Target, a DUF306 domain-containing protein from Terrabacter: MVDEVLAGTTWVVEQVGGVVTTDPRPQLSFDAEGRVTGSTGVNRVMGRYEAADGMLAVLDAATTRMAGPPEAMEQEQRLLAVLSEPQPLVVDGDHLRLGDAETVALLARPAGT

Starting design, an 85-residue minibinder: SNYLAENFYELMKENLEEAAKHLRSKGASEEDVEYFKKGLEAFGEKGTASKRFVKLVKILMSEDDGFIYTTNRDKLLEYLEKLAQ

Folding the sequences together gives this model.
Amino acid sequence: MVDEVLAGTTWVVEQVGGVVTTDPRPQLSFDAEGRVTGSTGVNRVMGRYEAADGMLAVLDAATTRMAGPPEAMEQEQRLLAVLSEPQPLVVDGDHLRLGDAETVALLARPAGT
Amino acid sequence: SNYLAENFYELMKENLEEAAKHLRSKGASEEDVEYFKKGLEAFGEKGTASKRFVKLVKILMSEDDGFIYTTNRDKLLEYLEKLAQ
């Protein structure tokens, strides 16, 4: 199943909304119970995810609303915008891609590697 | 399992002191803050909620000026209010 590919994985977001990220970089973790957790770089994100038929959807999301520097807030906004819609999903062991291959919405690498 | 409730609990637990700071900024007394912390612990351990706890959660989840944003705010509050009956 497609969601088995994400379960137990943690990703550092390197590009979102067409923009290369800066530190602190967003992170996303997916568990086997359908929970997605992470950081926007400024705020914590928690929600439910469904991954099927080459699509990722994040549902029932919650975030803290702390303020950060303008560049970090713009990065956060881009991440949250991507997560607000179902996205095409590709995972190939070296990276996670959300969005179309031509218009990549998010690109991430495994954490700790 | 109720993912909204679980995510709310974990998010608050991770950010407990910032949530307390937010409550104080909205006029909460130290007694209210302590009540919220104990209420959160009871919610996580026993799945219970008091009306006073829910009132404090509503401050944290204010749409305009809250500490927490969620896409399903009304559903979560309905769940908590049901527990408080």
């Amino acid at each position: 199943m497609v969601d088995e590919v994400l379960a137990g994985t943690t990703w550092v977001v390197e590009q979102v909304g067409g923009v290369v990220t800066t530190d602190p970089r967003p992170q996303l973790s997916f568990d086997a119970e359908g929970r997605v957790t992470g950081s926007t770089g400024v705020n914590r994100v928690m929600g439910r995810y469904e991954a099927a038929d080459g699509m990722l959807a994040v549902l029932d999301a919650a975030t803290t609303r702390m303020a950060g520097p303008p560049e970090a807030m713009e990065q956060e906004q881009r991440l949250l915008a991507v997560l607000s819609e179902p996205q095409p999903l590709v995972v190939d062991g070296d990276h996670l891609r959300l969005g179309d291959a031509e218009t990549v919405a998010l690109l991430a690498r495994p954490a700790g590697t | 399992s109720n993912y909204l409730a679980e995510n709310f609990y974990e998010l608050m637990k991770e950010n407990l002191e910032e949530a307390a700071k937010h409550l104080r900024s909205k006029g909460a007394s130290e007694e209210d803050v302590e009540y919220f912390k104990k209420g959160l612990e009871a919610f996580g351990e026993k799945g219970t909620a008091s009306k006073r706890f829910v009132k404090l959660v509503k401050i944290l989840m204010s749409e305009d000026d809250g500490f927490i944003y969620t896409t399903n705010r009304d559903k979560l509050l309905e769940y908590l209010e049901k527990l408080a009956q």

The site spans target residues E33 to R35, R44 to R48 and D60 to M66. The binder lays its first helix across these strands and loops, while its residues 67 to 71 pair with the target's backbone from A61 to R65. All structures and outcomes here are a model's predictions, not measurements.

## Mutant 1

Problem: Binder E10 rests on target M46, and binder I68 on target T64. What does E10→K + I68→L do?

Solution: Predicted stability is about unchanged, so the starting design remains the running best. K10 still lies on M46, though near the like charge of target R35, and L68 only grazes the target. Neither original side chain seems essential.

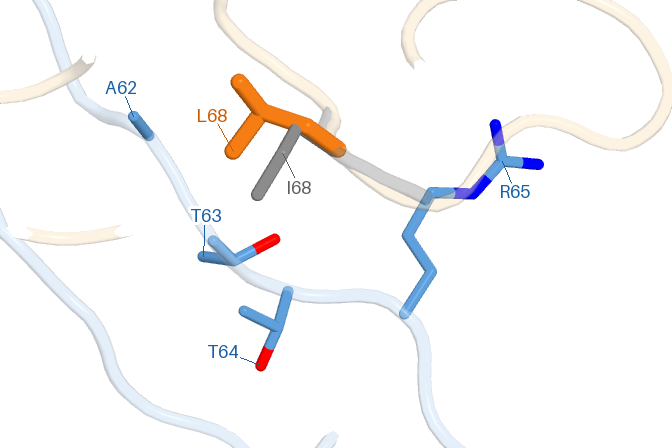
I68→L beside target A62 to R65, with the old side chain gray, the new one orange and target residues blue. The close-ups each come from a single predicted structure, whose polar contacts are dashed; some don't hold up in repeat predictions, and the text doesn't count them.

## Mutant 2

Problem: Binder E14 forms a salt bridge with target R44, and binder G66 brushes target R65. How does E14→D + G66→I fare?

Solution: It is expected to be a far weaker binder, with no reliable placement on the target. Aspartate may be too short for the bridge, or the loop may need glycine's flexibility.

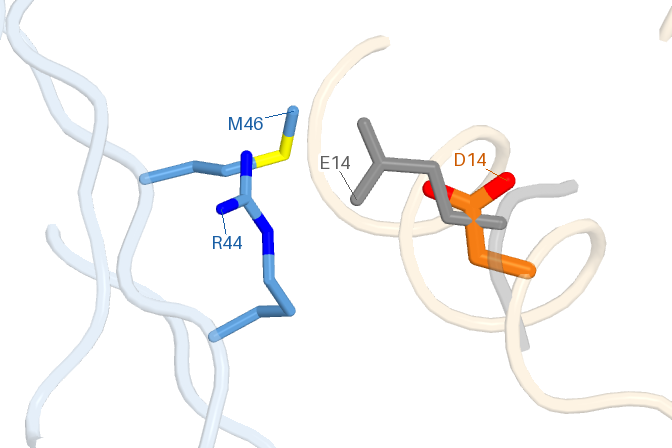
E14→D with target R44 and M46.

## Mutant 3

Problem: Binder E10 touches target M46, while binder F67 lies on target T64 and pairs backbones with R65. What follows from E10→N + F67→L?

Solution: Predicted binding hardly moves, and the running best stands. N10 keeps the M46 contact. L67 loses T64 but retains the backbone hydrogen bond, so an aromatic ring seems dispensable here.

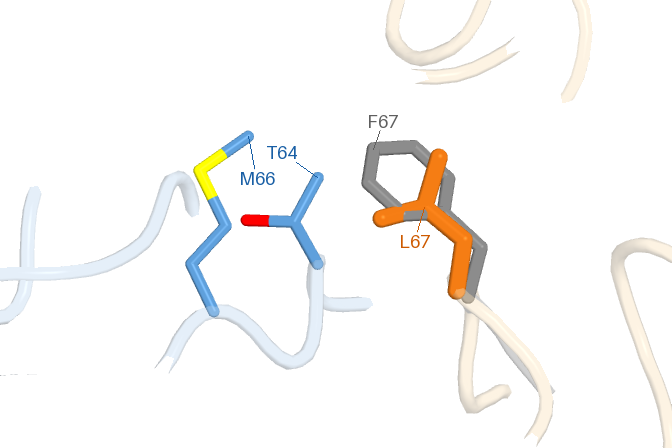
F67→L with target T64 and M66.

## Mutant 4

Problem: Binder E14 bridges to target R44, and the backbone of binder D64 hydrogen-bonds to target R65. What about E14→Y + D64→G?

Solution: The pair is predicted to destabilize the complex. Y14 leans on R44 without offering a countercharge, G64 drops its bond, and binder Y3 and T71 each lose a hydrogen bond. These polar losses probably add up.

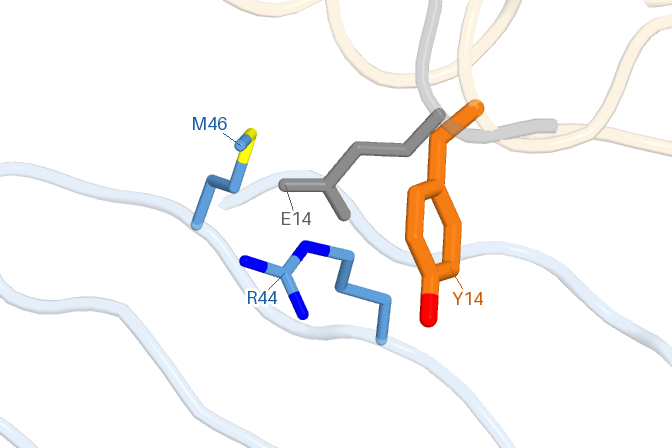
E14→Y with target R44 and M46.

## Mutant 5

Problem: Binder E6 makes a salt bridge with target R35, and binder E18 just reaches target M66. Where does E6→H + E18→M lead?

Solution: A weaker binder is expected. H6 touches and hydrogen-bonds to R35, while M18 adds no real contact. A mostly neutral histidine is probably a poorer partner for arginine than glutamate is.

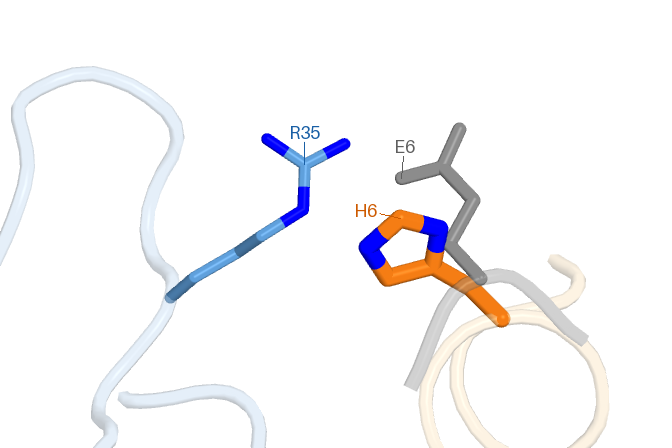
E6→H with target R35.

## Mutant 6

Problem: Binder E6 and E14 pair with target R35 and R44, respectively. What is the effect of E6→V + E14→W?

Solution: This mutant is predicted to destabilize the complex. V6 scarcely reaches R35, and W14 stacks against R44. Binder E10 takes over the bridge to R35, apparently too little to replace two ion pairs.

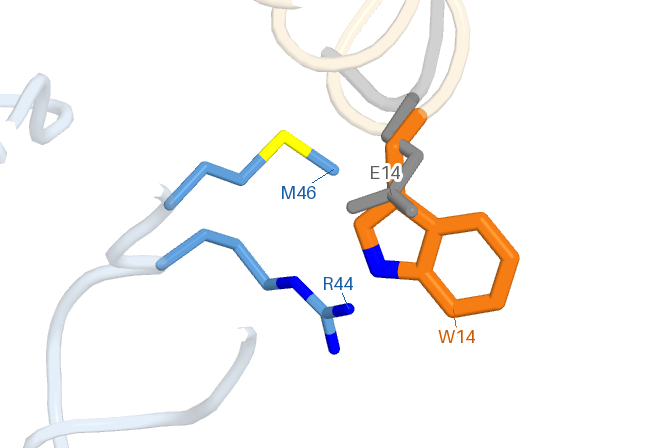
E14→W with target R44 and M46.

## Mutant 7

Problem: Binder Y3 hydrogen-bonds to the backbone of target E33 and rests on R48, while binder E10 touches target M46. How does Y3→W + E10→L compare?

Solution: It is expected to be a stronger binder and becomes the running best. W3 gives up the hydrogen bond but covers target E33, G34, R35 and R48. L10 lies against R35 and M46, and binder N7 gains a hydrogen bond to R35. Broader nonpolar contact likely outweighs small losses at binder I68 and T70, though neither mutation can be credited alone.

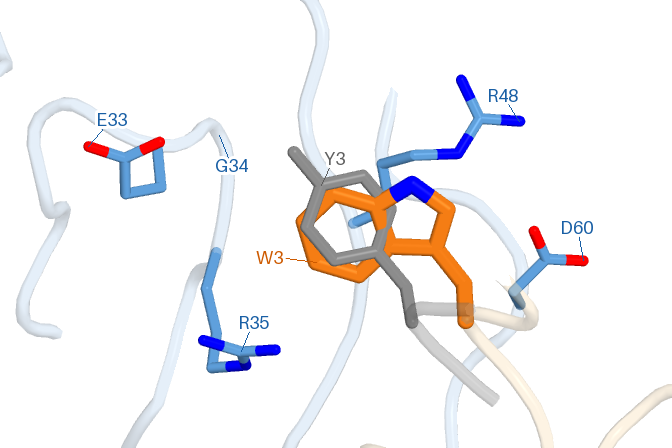
Y3→W with target E33, G34, R35, R48 and D60.

## Mutant 8

Problem: Binder L11 nestles among target R44, M46, A62, T63 and T64, and binder E14 bridges to R44. What happens with L11→D + E14→H?

Solution: These mutations are predicted to destabilize the complex severely, leaving no trustworthy binding mode. Burying a charge in leucine's place is probably costly, and histidine forfeits the salt bridge.

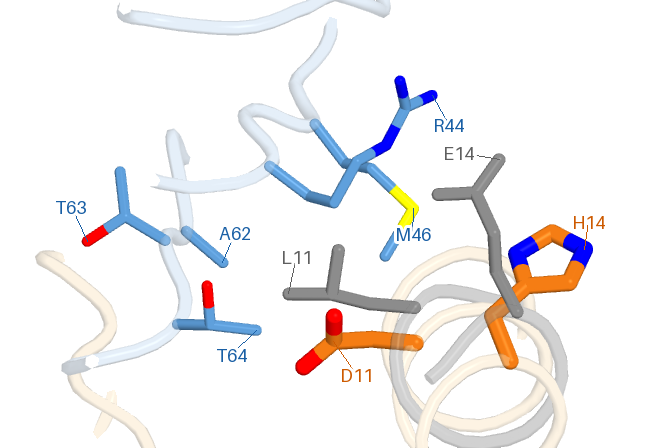
L11→D + E14→H with target R44, M46 and A62 to T64.

## Mutant 9

Problem: Binder W3 covers target E33 to R35 and R48, while binder G66 skims target R65. What comes of W3→D + G66→Q?

Solution: Expect a much weaker binder, which the model cannot place with confidence. Aspartate lacks tryptophan's broad face and could repel E33. As in mutant 2, losing glycine may also strain the loop.

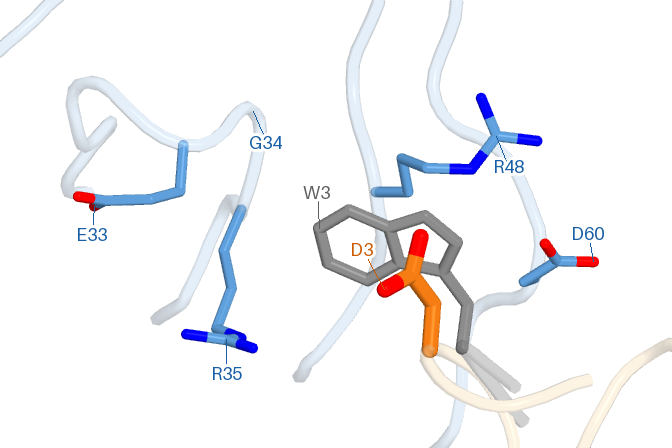
W3→D with target E33, G34, R35, R48 and D60.

## Mutant 10

Problem: Binder F67 now lies on target T64 and M66, and binder I68 has little contact. What does F67→N + I68→Y bring?

Solution: The mutant is expected to be a weaker binder. Y68 reaches target A62, but N67 keeps only its backbone bond to R65. Since leucine was tolerated, position 67 may need a hydrophobic side chain, or tyrosine may crowd position 68.

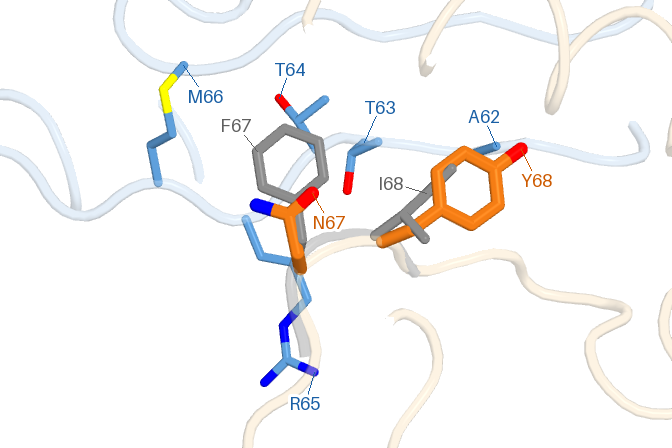
F67→N + I68→Y with target A62 to M66.

## Mutant 11

Problem: Binder Y69 pairs backbones with target T63 and leans on R65, while binder T71 hydrogen-bonds to target A61. How does Y69→R + T71→S turn out?

Solution: Together they are predicted to stabilize the complex, giving a new running best. R69 preserves both contacts despite the like charge of R65. S71 bonds to the backbones of target D60 and A61, and binder W3 and N7 now reach D60 too. The smaller serine may allow a closer fit, but its contribution is not isolated.

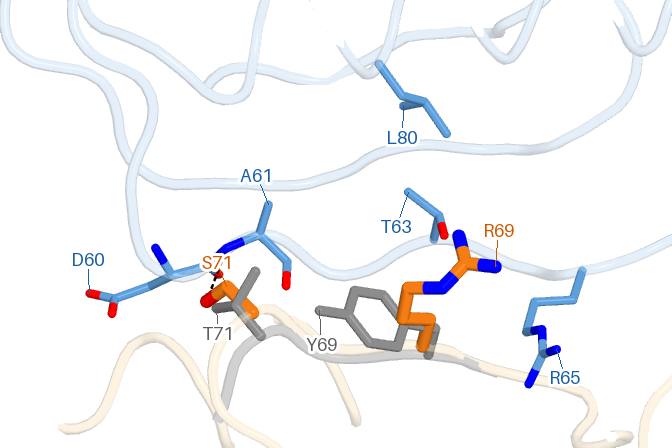
Y69→R + T71→S with target D60, A61, T63, R65 and L80.

## Mutant 12

Problem: Binder N15 and I68 both touch target T64. What should we expect of N15→R + I68→V?

Solution: A far weaker binder is predicted. R15 leaves T64 to lie against target R44, and V68 makes little contact. Repulsion between the arginines is a plausible cause.

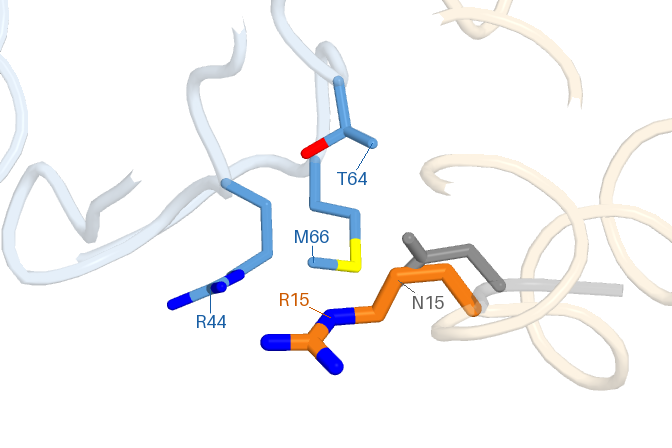
N15→R with target R44, T64 and M66.

## Mutant 13

Problem: Binder L4 rests on target D60, and binder N15 on target T64. What does L4→N + N15→L change?

Solution: It is predicted to destabilize the complex. N4 all but loses D60. L15 touches R44 and T64, and binder N72 gains a bond to D60, but binder L11, I68 and S71 each shed a contact. The fit appears to loosen.

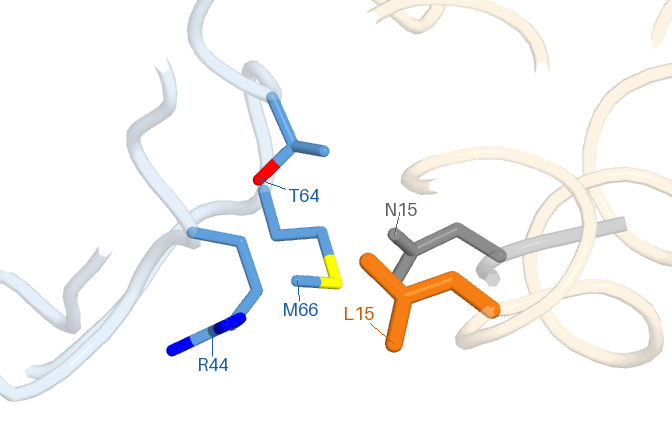
N15→L with target R44, T64 and M66.

## Mutant 14

Problem: Binder I68 touches target T64, and binder T70 lies on target A62. What results from I68→V + T70→V?

Solution: This mutant is expected to be a far stronger binder and takes over as the running best. V68 only grazes the target and V70 still lies on A62, so the contacts do not explain the gain. Replacing threonine's hydroxyl with a methyl may suit the nonpolar alanine. V68 also appeared in mutant 12, which points toward R15 as the trouble there.

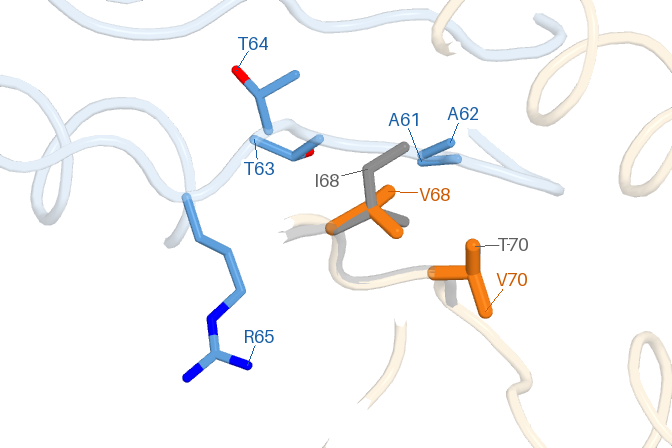
I68→V + T70→V with target A61 to R65.

## Mutant 15

Problem: Binder L11 sits among target R44, M46 and A62 to T64, while binder R69 contacts target T63 and R65. How about L11→R + R69→Y?

Solution: The pair is predicted to destabilize the complex greatly, and no dependable placement emerges. Earlier designs accommodated Y69, so suspicion falls on R11. Like aspartate in mutant 8, it would put a charge into a snug, largely nonpolar patch.

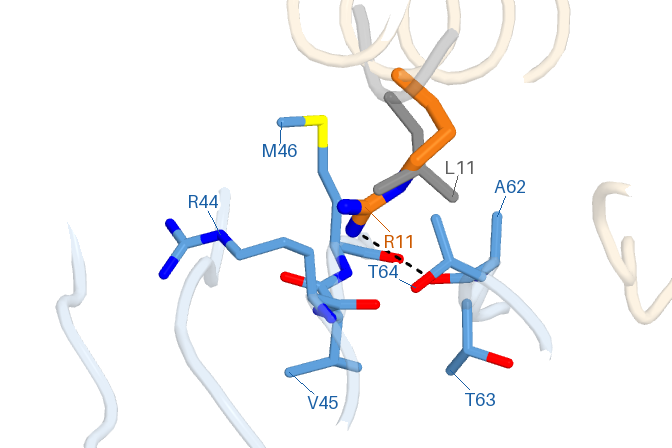
L11→R with target R44 to M46 and A62 to T64.

## Mutant 16

Problem: Binder W3 spans target E33 to R35, R48 and D60, and binder V70 rests on target A62. What is the outcome of W3→F + V70→F?

Solution: Predicted binding is much weaker. F3 no longer reaches D60, binder N7 loses target G47 and D60, and binder L10 loses R35. F70 still touches A62, but its bulk may wedge the partners apart, or the smaller ring at position 3 may anchor the helix less well.

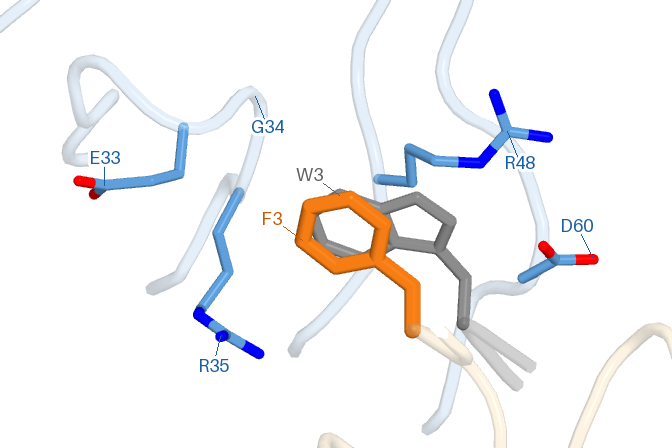
W3→F with target E33, G34, R35, R48 and D60.

## What the target wants

The best design overall is mutant 14, which carries Y3→W + E10→L + I68→V + Y69→R + T70→V + T71→S and is expected to be a far stronger binder than the starting design.

Final sequence: SNWLAENFYLLMKENLEEAAKHLRSKGASEEDVEYFKKGLEAFGEKGTASKRFVKLVKILMSEDDGFVRVSNRDKLLEYLEKLAQ

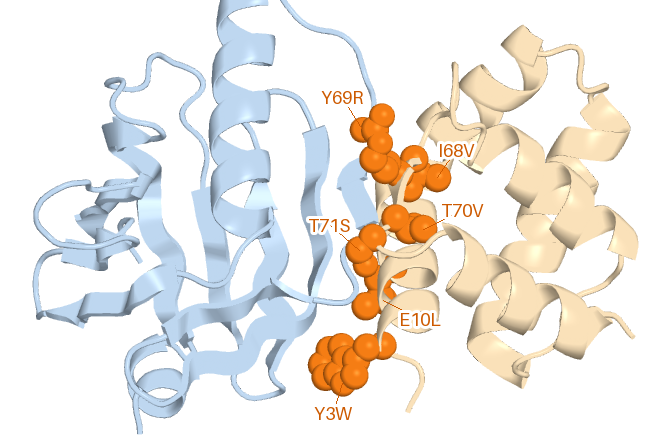
The final complex, with the target pale blue, the binder pale orange and side chains that differ from the start as orange spheres.

Because mutations came in pairs, preferences at single positions are inferences. Along the binder's helix, the predictions favor tryptophan at 3 over target E33 to R35 and R48, and leucines at 4, 10 and 11, the last two around target M46. Glutamates at 6 and 14 answer target R35 and R44, while asparagines at 7 and 15 reach target R35 and T64.

Along the binder's pairing strand, they favor intact backbone hydrogen bonds to target A61, T63 and R65, a hydrophobic residue at 67, compact valines at 68 and 70, and arginine at 69 together with serine at 71. They weigh against a charge at 11, an arginine at 15 beside target R44, bulky rings at 68 or 70, and giving up either salt-bridging glutamate or the loop glycine at 66.